Shaping a nanobody against an ArnR1-like winged helix domain

The surface this nanobody covers is a patchwork of helix, loop and strand, with greasy side chains lying among charged ones. It belongs to an ArnR1-like winged helix-turn-helix domain-containing protein from Nitrososphaeraceae. Every structure and binding outcome here is computed, not measured.

The target: MGLFTKEELQRYGEKFLCGLYGQTGGSLDHSANSMEIFFKTISTGAYERPSYGYEATQAILRELESKGFVQTWNLDQEVRITSSGLDKCREICR

The starting nanobody: QVQLQESGGGLVQAGGSLRLSCAASGNISDNDPMGWYRQAPGKEREFVAAIFYLGFTFYADSVKGRFTISRDNAKNTVYLQMNSLKPEDTAVYYCASFRNDYWGQGTQVTVSS

The two are predicted to dock like this:
Amino acid sequence: MGLFTKEELQRYGEKFLCGLYGQTGGSLDHSANSMEIFFKTISTGAYERPSYGYEATQAILRELESKGFVQTWNLDQEVRITSSGLDKCREICR
Amino acid sequence: QVQLQESGGGLVQAGGSLRLSCAASGNISDNDPMGWYRQAPGKEREFVAAIFYLGFTFYADSVKGRFTISRDNAKNTVYLQMNSLKPEDTAVYYCASFRNDYWGQGTQVTVSS
Repeated sequence: MGLFTKEELQRYGEKFLCGLYGQTGGSLDHSANSMEIFFKTISTGAYERPSYGYEATQAILRELESKGFVQTWNLDQEVRITSSGLDKCREICR
Repeated sequence: QVQLQESGGGLVQAGGSLRLSCAASGNISDNDPMGWYRQAPGKEREFVAAIFYLGFTFYADSVKGRFTISRDNAKNTVYLQMNSLKPEDTAVYYCASFRNDYWGQGTQVTVSS
């Protein structure tokens, strides 16, 4: 995926993870809408392309999954934080 | 190639309701995420609502609780039910395919005070 640099992907992954934590209250059993998290935590403006939010969300989910911080369901539409993701949030989220 | 055609726009008084329709034709899949954006004059186009396969939905905070997106796959049509309309909802509303970067032509919604 060429949508983000490695540095951007790490930064957006952290923002996404913290937004997920805030929305679910740190619950391991409560799912959130993946694109809703993206729109609320990373994107603050309009898109030139309607697919950007979808593609960006997919890229961020793959990064977070590869680190074991989230699990996804229903074709990436739902996401839950893992216990490892919670530990990471205690380190990086305010 | 996908074609998206919006309809249902018009002039309505504040507090009123409108239902927008987006008819899709061409090679569109039930799996394609679909949704609505809007653009007021002189402003950037903004996200309004989306619907995914299996009926999962999400909304911009400014419309949550007032707008409902739904999908009729048999008709290849996505709907936006807009209730409790406010003057700030005035905009051209665009249907979009989030997976394939298709936009509709837009339908004007004007909410008078």

Numbering runs sequentially along each chain, without an antibody scheme. Each candidate is made from, and compared with, the best design so far, called the parent. Swapped residues are always the binder's, and the residues they touch are the target's.

Q: F52 rests on M35, Y53's backbone hydrogen-bonds to Q77, and D101 forms a salt bridge with R49 and hydrogen bonds with S51. Is the F52D, Y53M, D101F candidate worth pursuing?

A: No, it is predicted to bind worse, with no reliable pose. Putting charge against methionine and removing a salt bridge could both hurt.

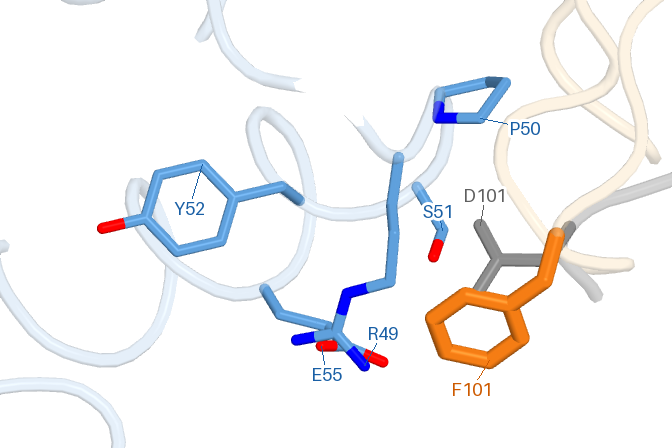
D101F near target R49, P50 and S51, with the old side chain gray, the new one orange and target residues blue. Each close-up shows one of several predicted models, with close polar atoms joined by dashes; the discussion ignores those that don't recur across predictions.

Q: L54 grazes N74, and F98 lies against M35. Do L54Y and F98L weaken or strengthen binding?

A: Neither; predicted binding is about steady, so the parent stays. Y54 of the binder brushes Q77, and L98 settles on P50, perhaps trading one hydrophobic contact for another.

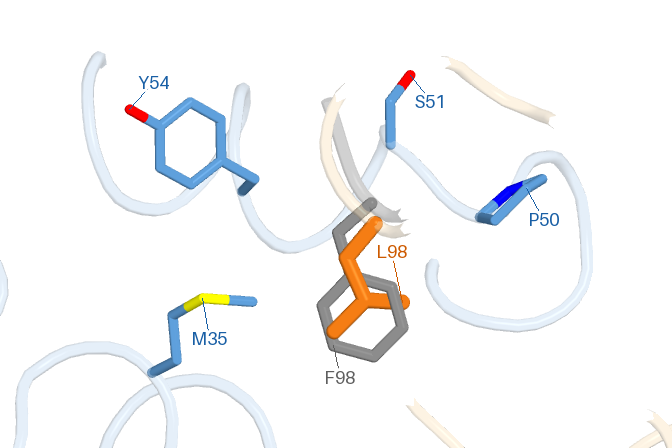
F98L near target M35 and P50.

Q: F56 leans on N33, R99 skims S51 and Y54, and D101 holds R49 and S51. Would F56Q, R99N and D101Y tighten or loosen the grip?

A: Loosen it, the model says, and no dependable pose emerges. Losing aspartate's polar bonds may matter, but the swaps cannot be separated.

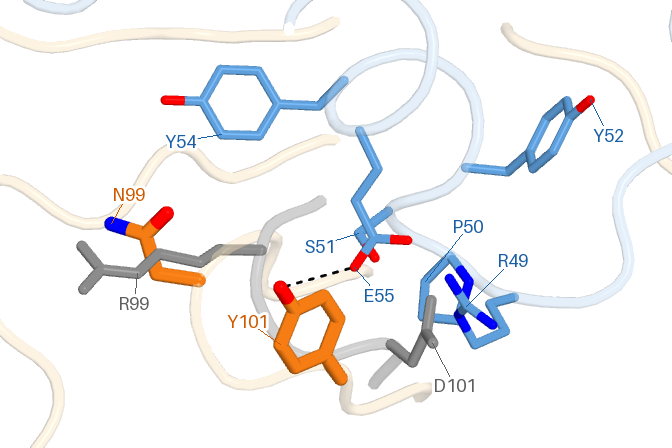
D101Y and R99N near target R49, S51 and Y54.

Q: F58 spans M35, E36 and F39, while D101 pairs with R49 and S51. Is the F58L, D101M candidate worth pursuing?

A: No, computed binding is worse and the placement uncertain. Leucine offers less surface than the ring, and methionine cannot form a salt bridge; either could contribute.

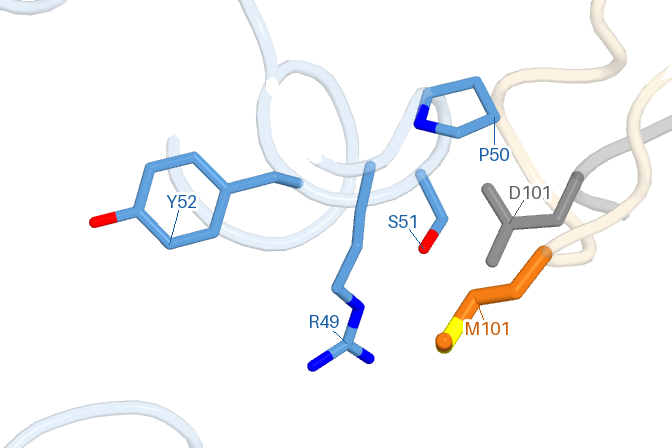
D101M near target R49 and S51.

Q: L54 only brushes N74, and S97 only brushes P50. Do L54I and S97P weaken or strengthen binding?

A: They strengthen predicted binding greatly, and this becomes the parent. I54 has no steady contact and P97 still just grazes P50, so their own contacts do not explain it. Elsewhere, the binder's framework residues Y37, E44 and R45 gain contacts with target F39, G45 and the Y47 backbone, respectively, while binder D101 loses its hydrogen bonds to S51. Proline may reshape CDR3, the third binding loop, though neither swap is tested alone.

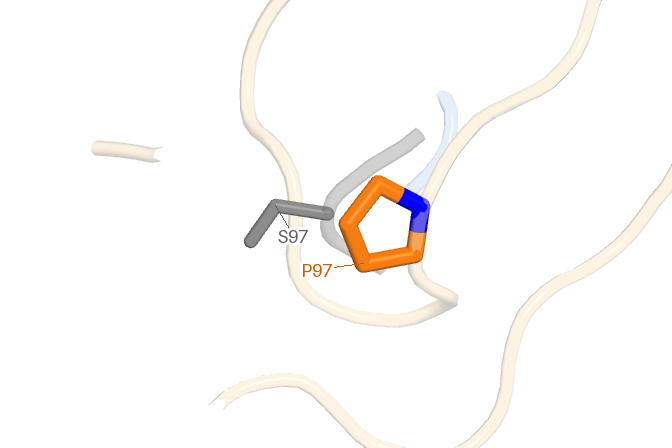
S97P, with no target residue close enough to draw.

Q: F98 now covers M35 and F39, and D101 skims R49, P50 and S51. Would F98L and D101S tighten or loosen the grip?

A: Loosen it sharply, by prediction. L98 keeps M35 but misses F39, and S101 makes only glancing contact. Binder Y37 also leaves target F39, suggesting that this pose relies on packing there.

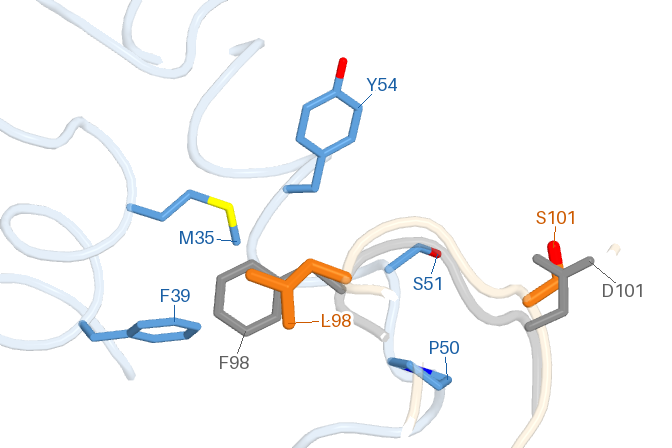
F98L and D101S near target M35, F39 and P50.

Q: F58 lies across M35, E36 and F39, and R99 rests on Y54. Is the F58A, R99K candidate worth pursuing?

A: No, it is expected to bind far worse. A58 merely grazes K40, and K99 slips off Y54 to brush S51. Alanine probably leaves the ring's space unfilled, and several framework contacts go too.

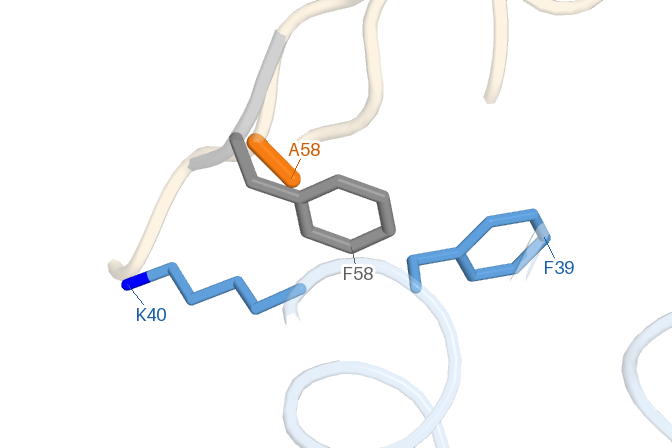
F58A near target F39 and K40, with the old binder laid onto the new pose.

Q: F56 sits against N33, and F58 against M35, E36 and F39. Do F56S and F58K weaken or strengthen binding?

A: They weaken predicted binding greatly, leaving no trustworthy pose. Two rings vanish, and lysine may sit poorly so near the target's positive K40.

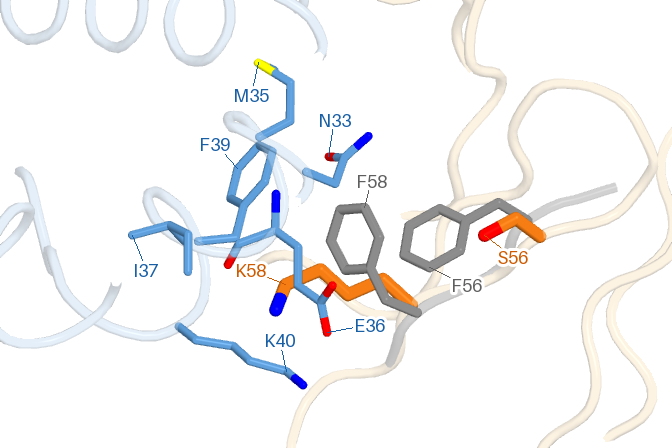
F58K and F56S near target N33, E36, F39 and K40, overlaid on the parent's pose.

Q: Y59 grazes K40, while N100 rests on P50 and shares a backbone hydrogen bond with S51. Would Y59M and N100Q tighten or loosen the grip?

A: Loosen it, in the model. M59 makes no lasting contact, and Q100 keeps the backbone bond but leaves P50. Framework contacts drop away, and binder D101 nears target E55, where like charges may repel.

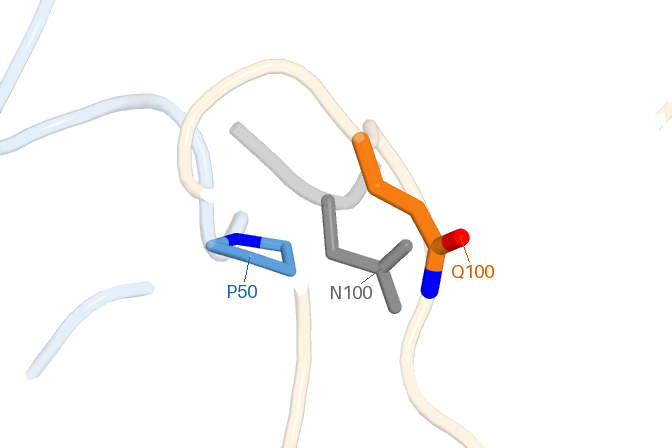
N100Q near target P50.

Q: F58 covers M35, E36 and F39, and D101 lightly meets R49, P50 and S51. Is the F58V, D101E candidate worth pursuing?

A: No, modelled binding is far worse. V58 reaches only E36, and the longer E101 still just skims R49 and P50. Valine seems too short to cover the hydrophobic patch.

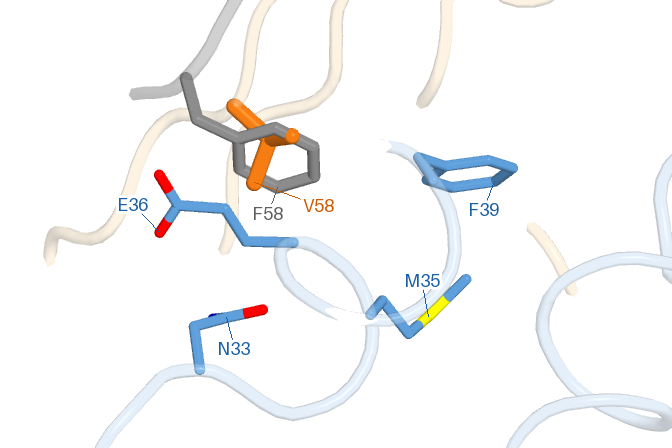
F58V near target M35, E36 and F39.

Q: With F58 on that same patch and N100 against P50 and S51, do F58V and N100S weaken or strengthen binding?

A: They weaken it markedly, as computed. S100 preserves asparagine's contacts, whereas V58 again loses M35 and F39. That points toward the missing ring, although F58V is never tried alone.

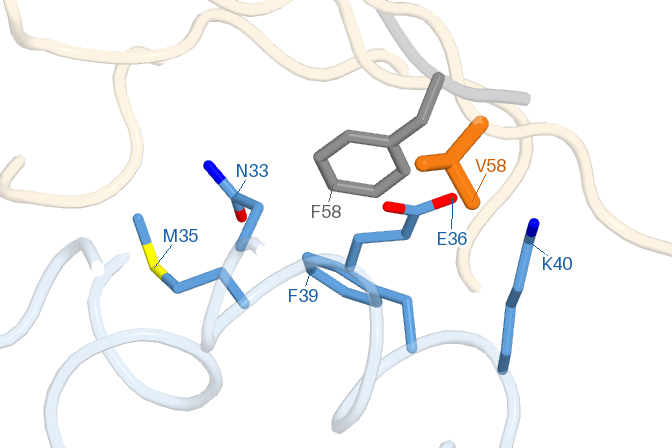
F58V near target M35, F39 and K40.

Q: F56 rests on N33, and D101 hovers by R49, P50 and S51. Would F56Y and D101S tighten or loosen the grip?

A: Tighten it, by prediction, and both swaps carry forward. Y56 keeps N33 and adds packing and a hydrogen bond with E36, whose carboxylate suits a hydroxyl partner. S101 only brushes R49 and P50, so tyrosine is the likelier contributor, though unproven.

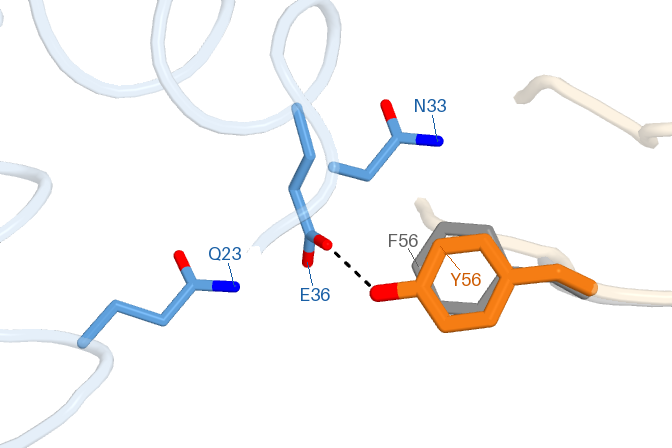
F56Y near target N33 and E36.

Q: Y56 touches N33 and hydrogen-bonds to E36, and F98 covers M35 and F39. Is the Y56V, F98L candidate worth pursuing?

A: No, it is predicted to bind far worse. V56 finds no steady partner, L98 keeps only M35, and binder F58 loses M35. The smaller side chains apparently fall short in this pose.

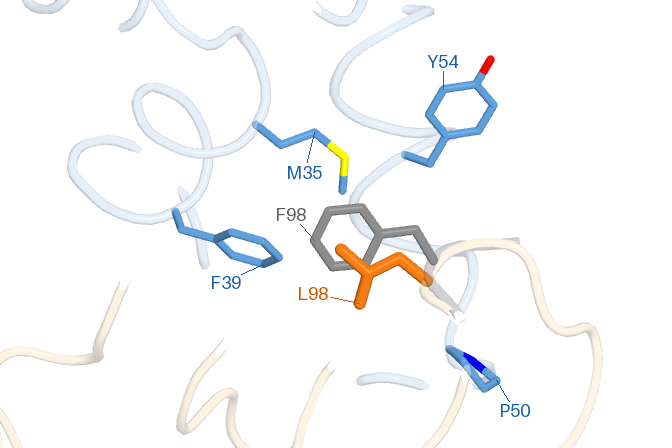
F98L near target M35 and F39.

Q: Y56 holds N33 and E36, P97 grazes P50, and F98 covers M35 and F39. Do Y56V, P97E and F98L weaken or strengthen binding?

A: They strengthen modelled binding, giving a new parent. The pose shifts: V56 meets N33 and E36, and L98 bridges M35 and P50. Binder P33 reaches target M35, and binder Y37 and F47 engage target T44. Only P97E separates this from the previous candidate, so it makes the difference in this setting. Since E97 hardly touches P50, removing proline may free the loop to seat the smaller side chains.

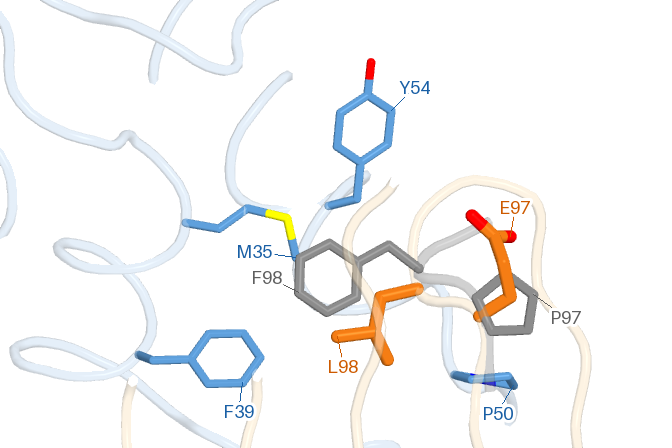
F98L and P97E near target M35, F39 and P50.

Q: F58 now lies on F39 and K40, and R99 on Y54. Would F58W and R99I tighten or loosen the grip?

A: Loosen it, the prediction says. Both new residues keep the same partners, so their contacts explain little. Binder Y37 loses its hydrogen bond to the target's T44 backbone, perhaps because the bulkier ring nudges the interface.

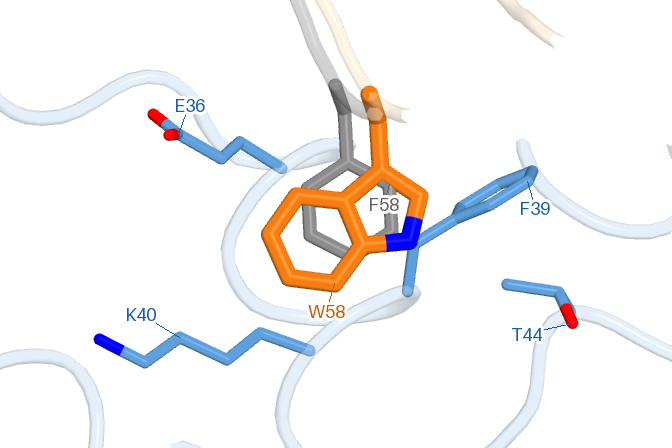
F58W near target F39, K40 and T44.

Q: F52 nestles among N33, M35, E36 and F39, while S101 touches P50 and hydrogen-bonds to S51. Is the F52W, S101T candidate worth pursuing?

A: No, expected binding is far worse, without a credible pose. Both swaps add bulk at close contacts, so crowding is plausible.

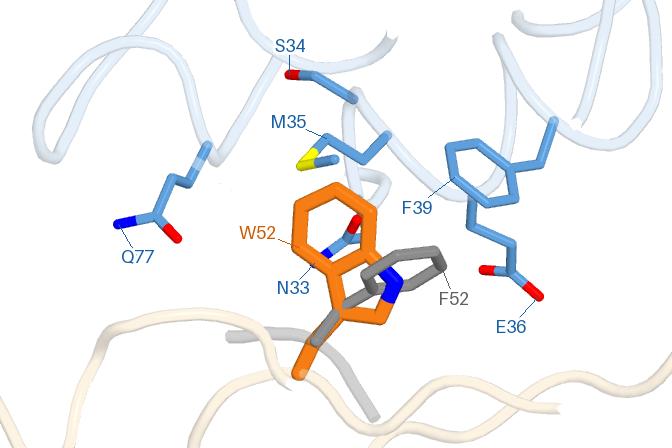
F52W near target N33, M35, E36 and F39, overlaid on the parent's pose.

Q: F52 fills that same site, Y53 touches Q77 and hydrogen-bonds to N74 and E78, and L98 bridges M35 and P50. Do F52L, Y53L and L98F weaken or strengthen binding?

A: They weaken computed binding severely, and the pose is unresolved. Leucine cannot supply tyrosine's side-chain hydrogen bonds, and the other swaps may spoil the fit around target M35.

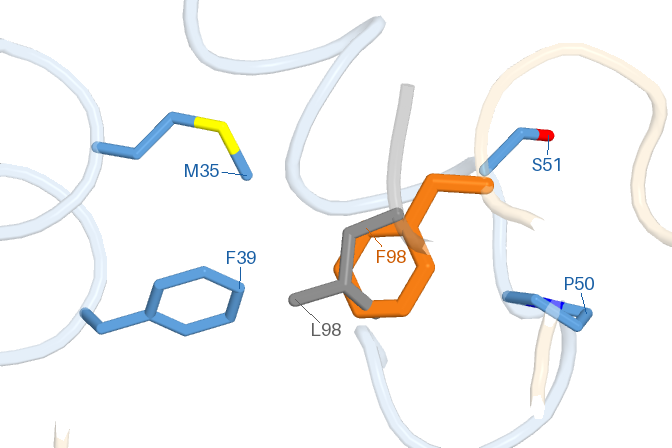
L98F near target M35, F39 and P50.

Q: P33 rests on M35, and F58 on F39 and K40. Would P33K and F58Y tighten or loosen the grip?

A: Loosen it greatly, by prediction, with no convincing placement. Lysine brings charge to a greasy contact, and the added hydroxyl may lack room; either could be responsible.

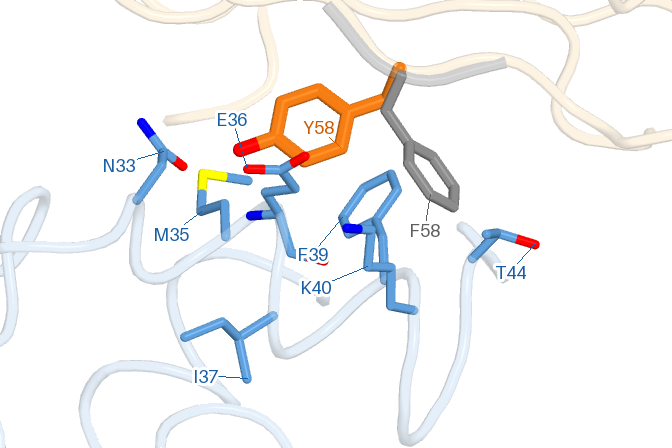
F58Y near target F39, K40 and T44, overlaid on the parent's pose.

The best design overall comes from the Y56V, P97E, F98L candidate. It differs from the start by L54I, F56V, S97E, F98L and D101S, and is predicted to bind far better, with a confidently modelled interface.

Its sequence: QVQLQESGGGLVQAGGSLRLSCAASGNISDNDPMGWYRQAPGKEREFVAAIFYIGVTFYADSVKGRFTISRDNAKNTVYLQMNSLKPEDTAVYYCAELRNSYWGQGTQVTVSS

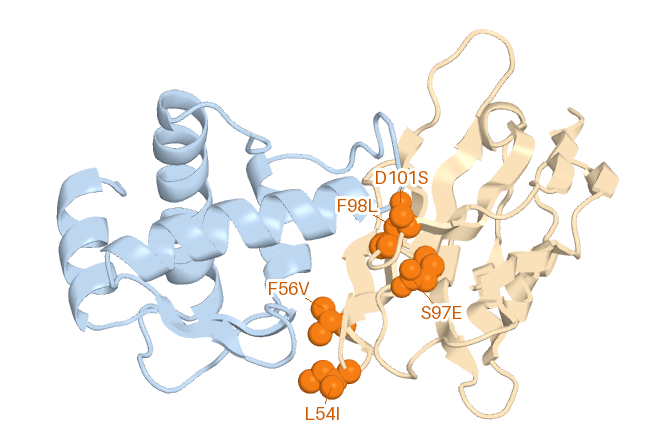
The final complex, with the target pale blue, the binder pale orange and side chains that differ from the start as orange spheres.

The predictions favor hydrophobic cover over the target's M35, F39 and P50, supplied by binder P33, F47, F52, F58, L98 and W103. Phenylalanine looks best at binder positions 52 and 58: every candidate replacing either fares worse, though always alongside other swaps.

Around that core, they favor polar partners: binder Y53 for target N74 and E78, a small serine at binder 101 for target S51, and binder Y37 for the target's T44 backbone. Binder R99 adds packing on target Y54. The starting salt bridge to target R49 appears dispensable.

Binder positions 56, 97 and 98 are best chosen together, since V56 with L98 is favored alongside E97 but not P97. The predictions argue against charge on the hydrophobic patch, against shrinking or enlarging the rings at 52 and 58, and against judging any swap apart from its neighbours.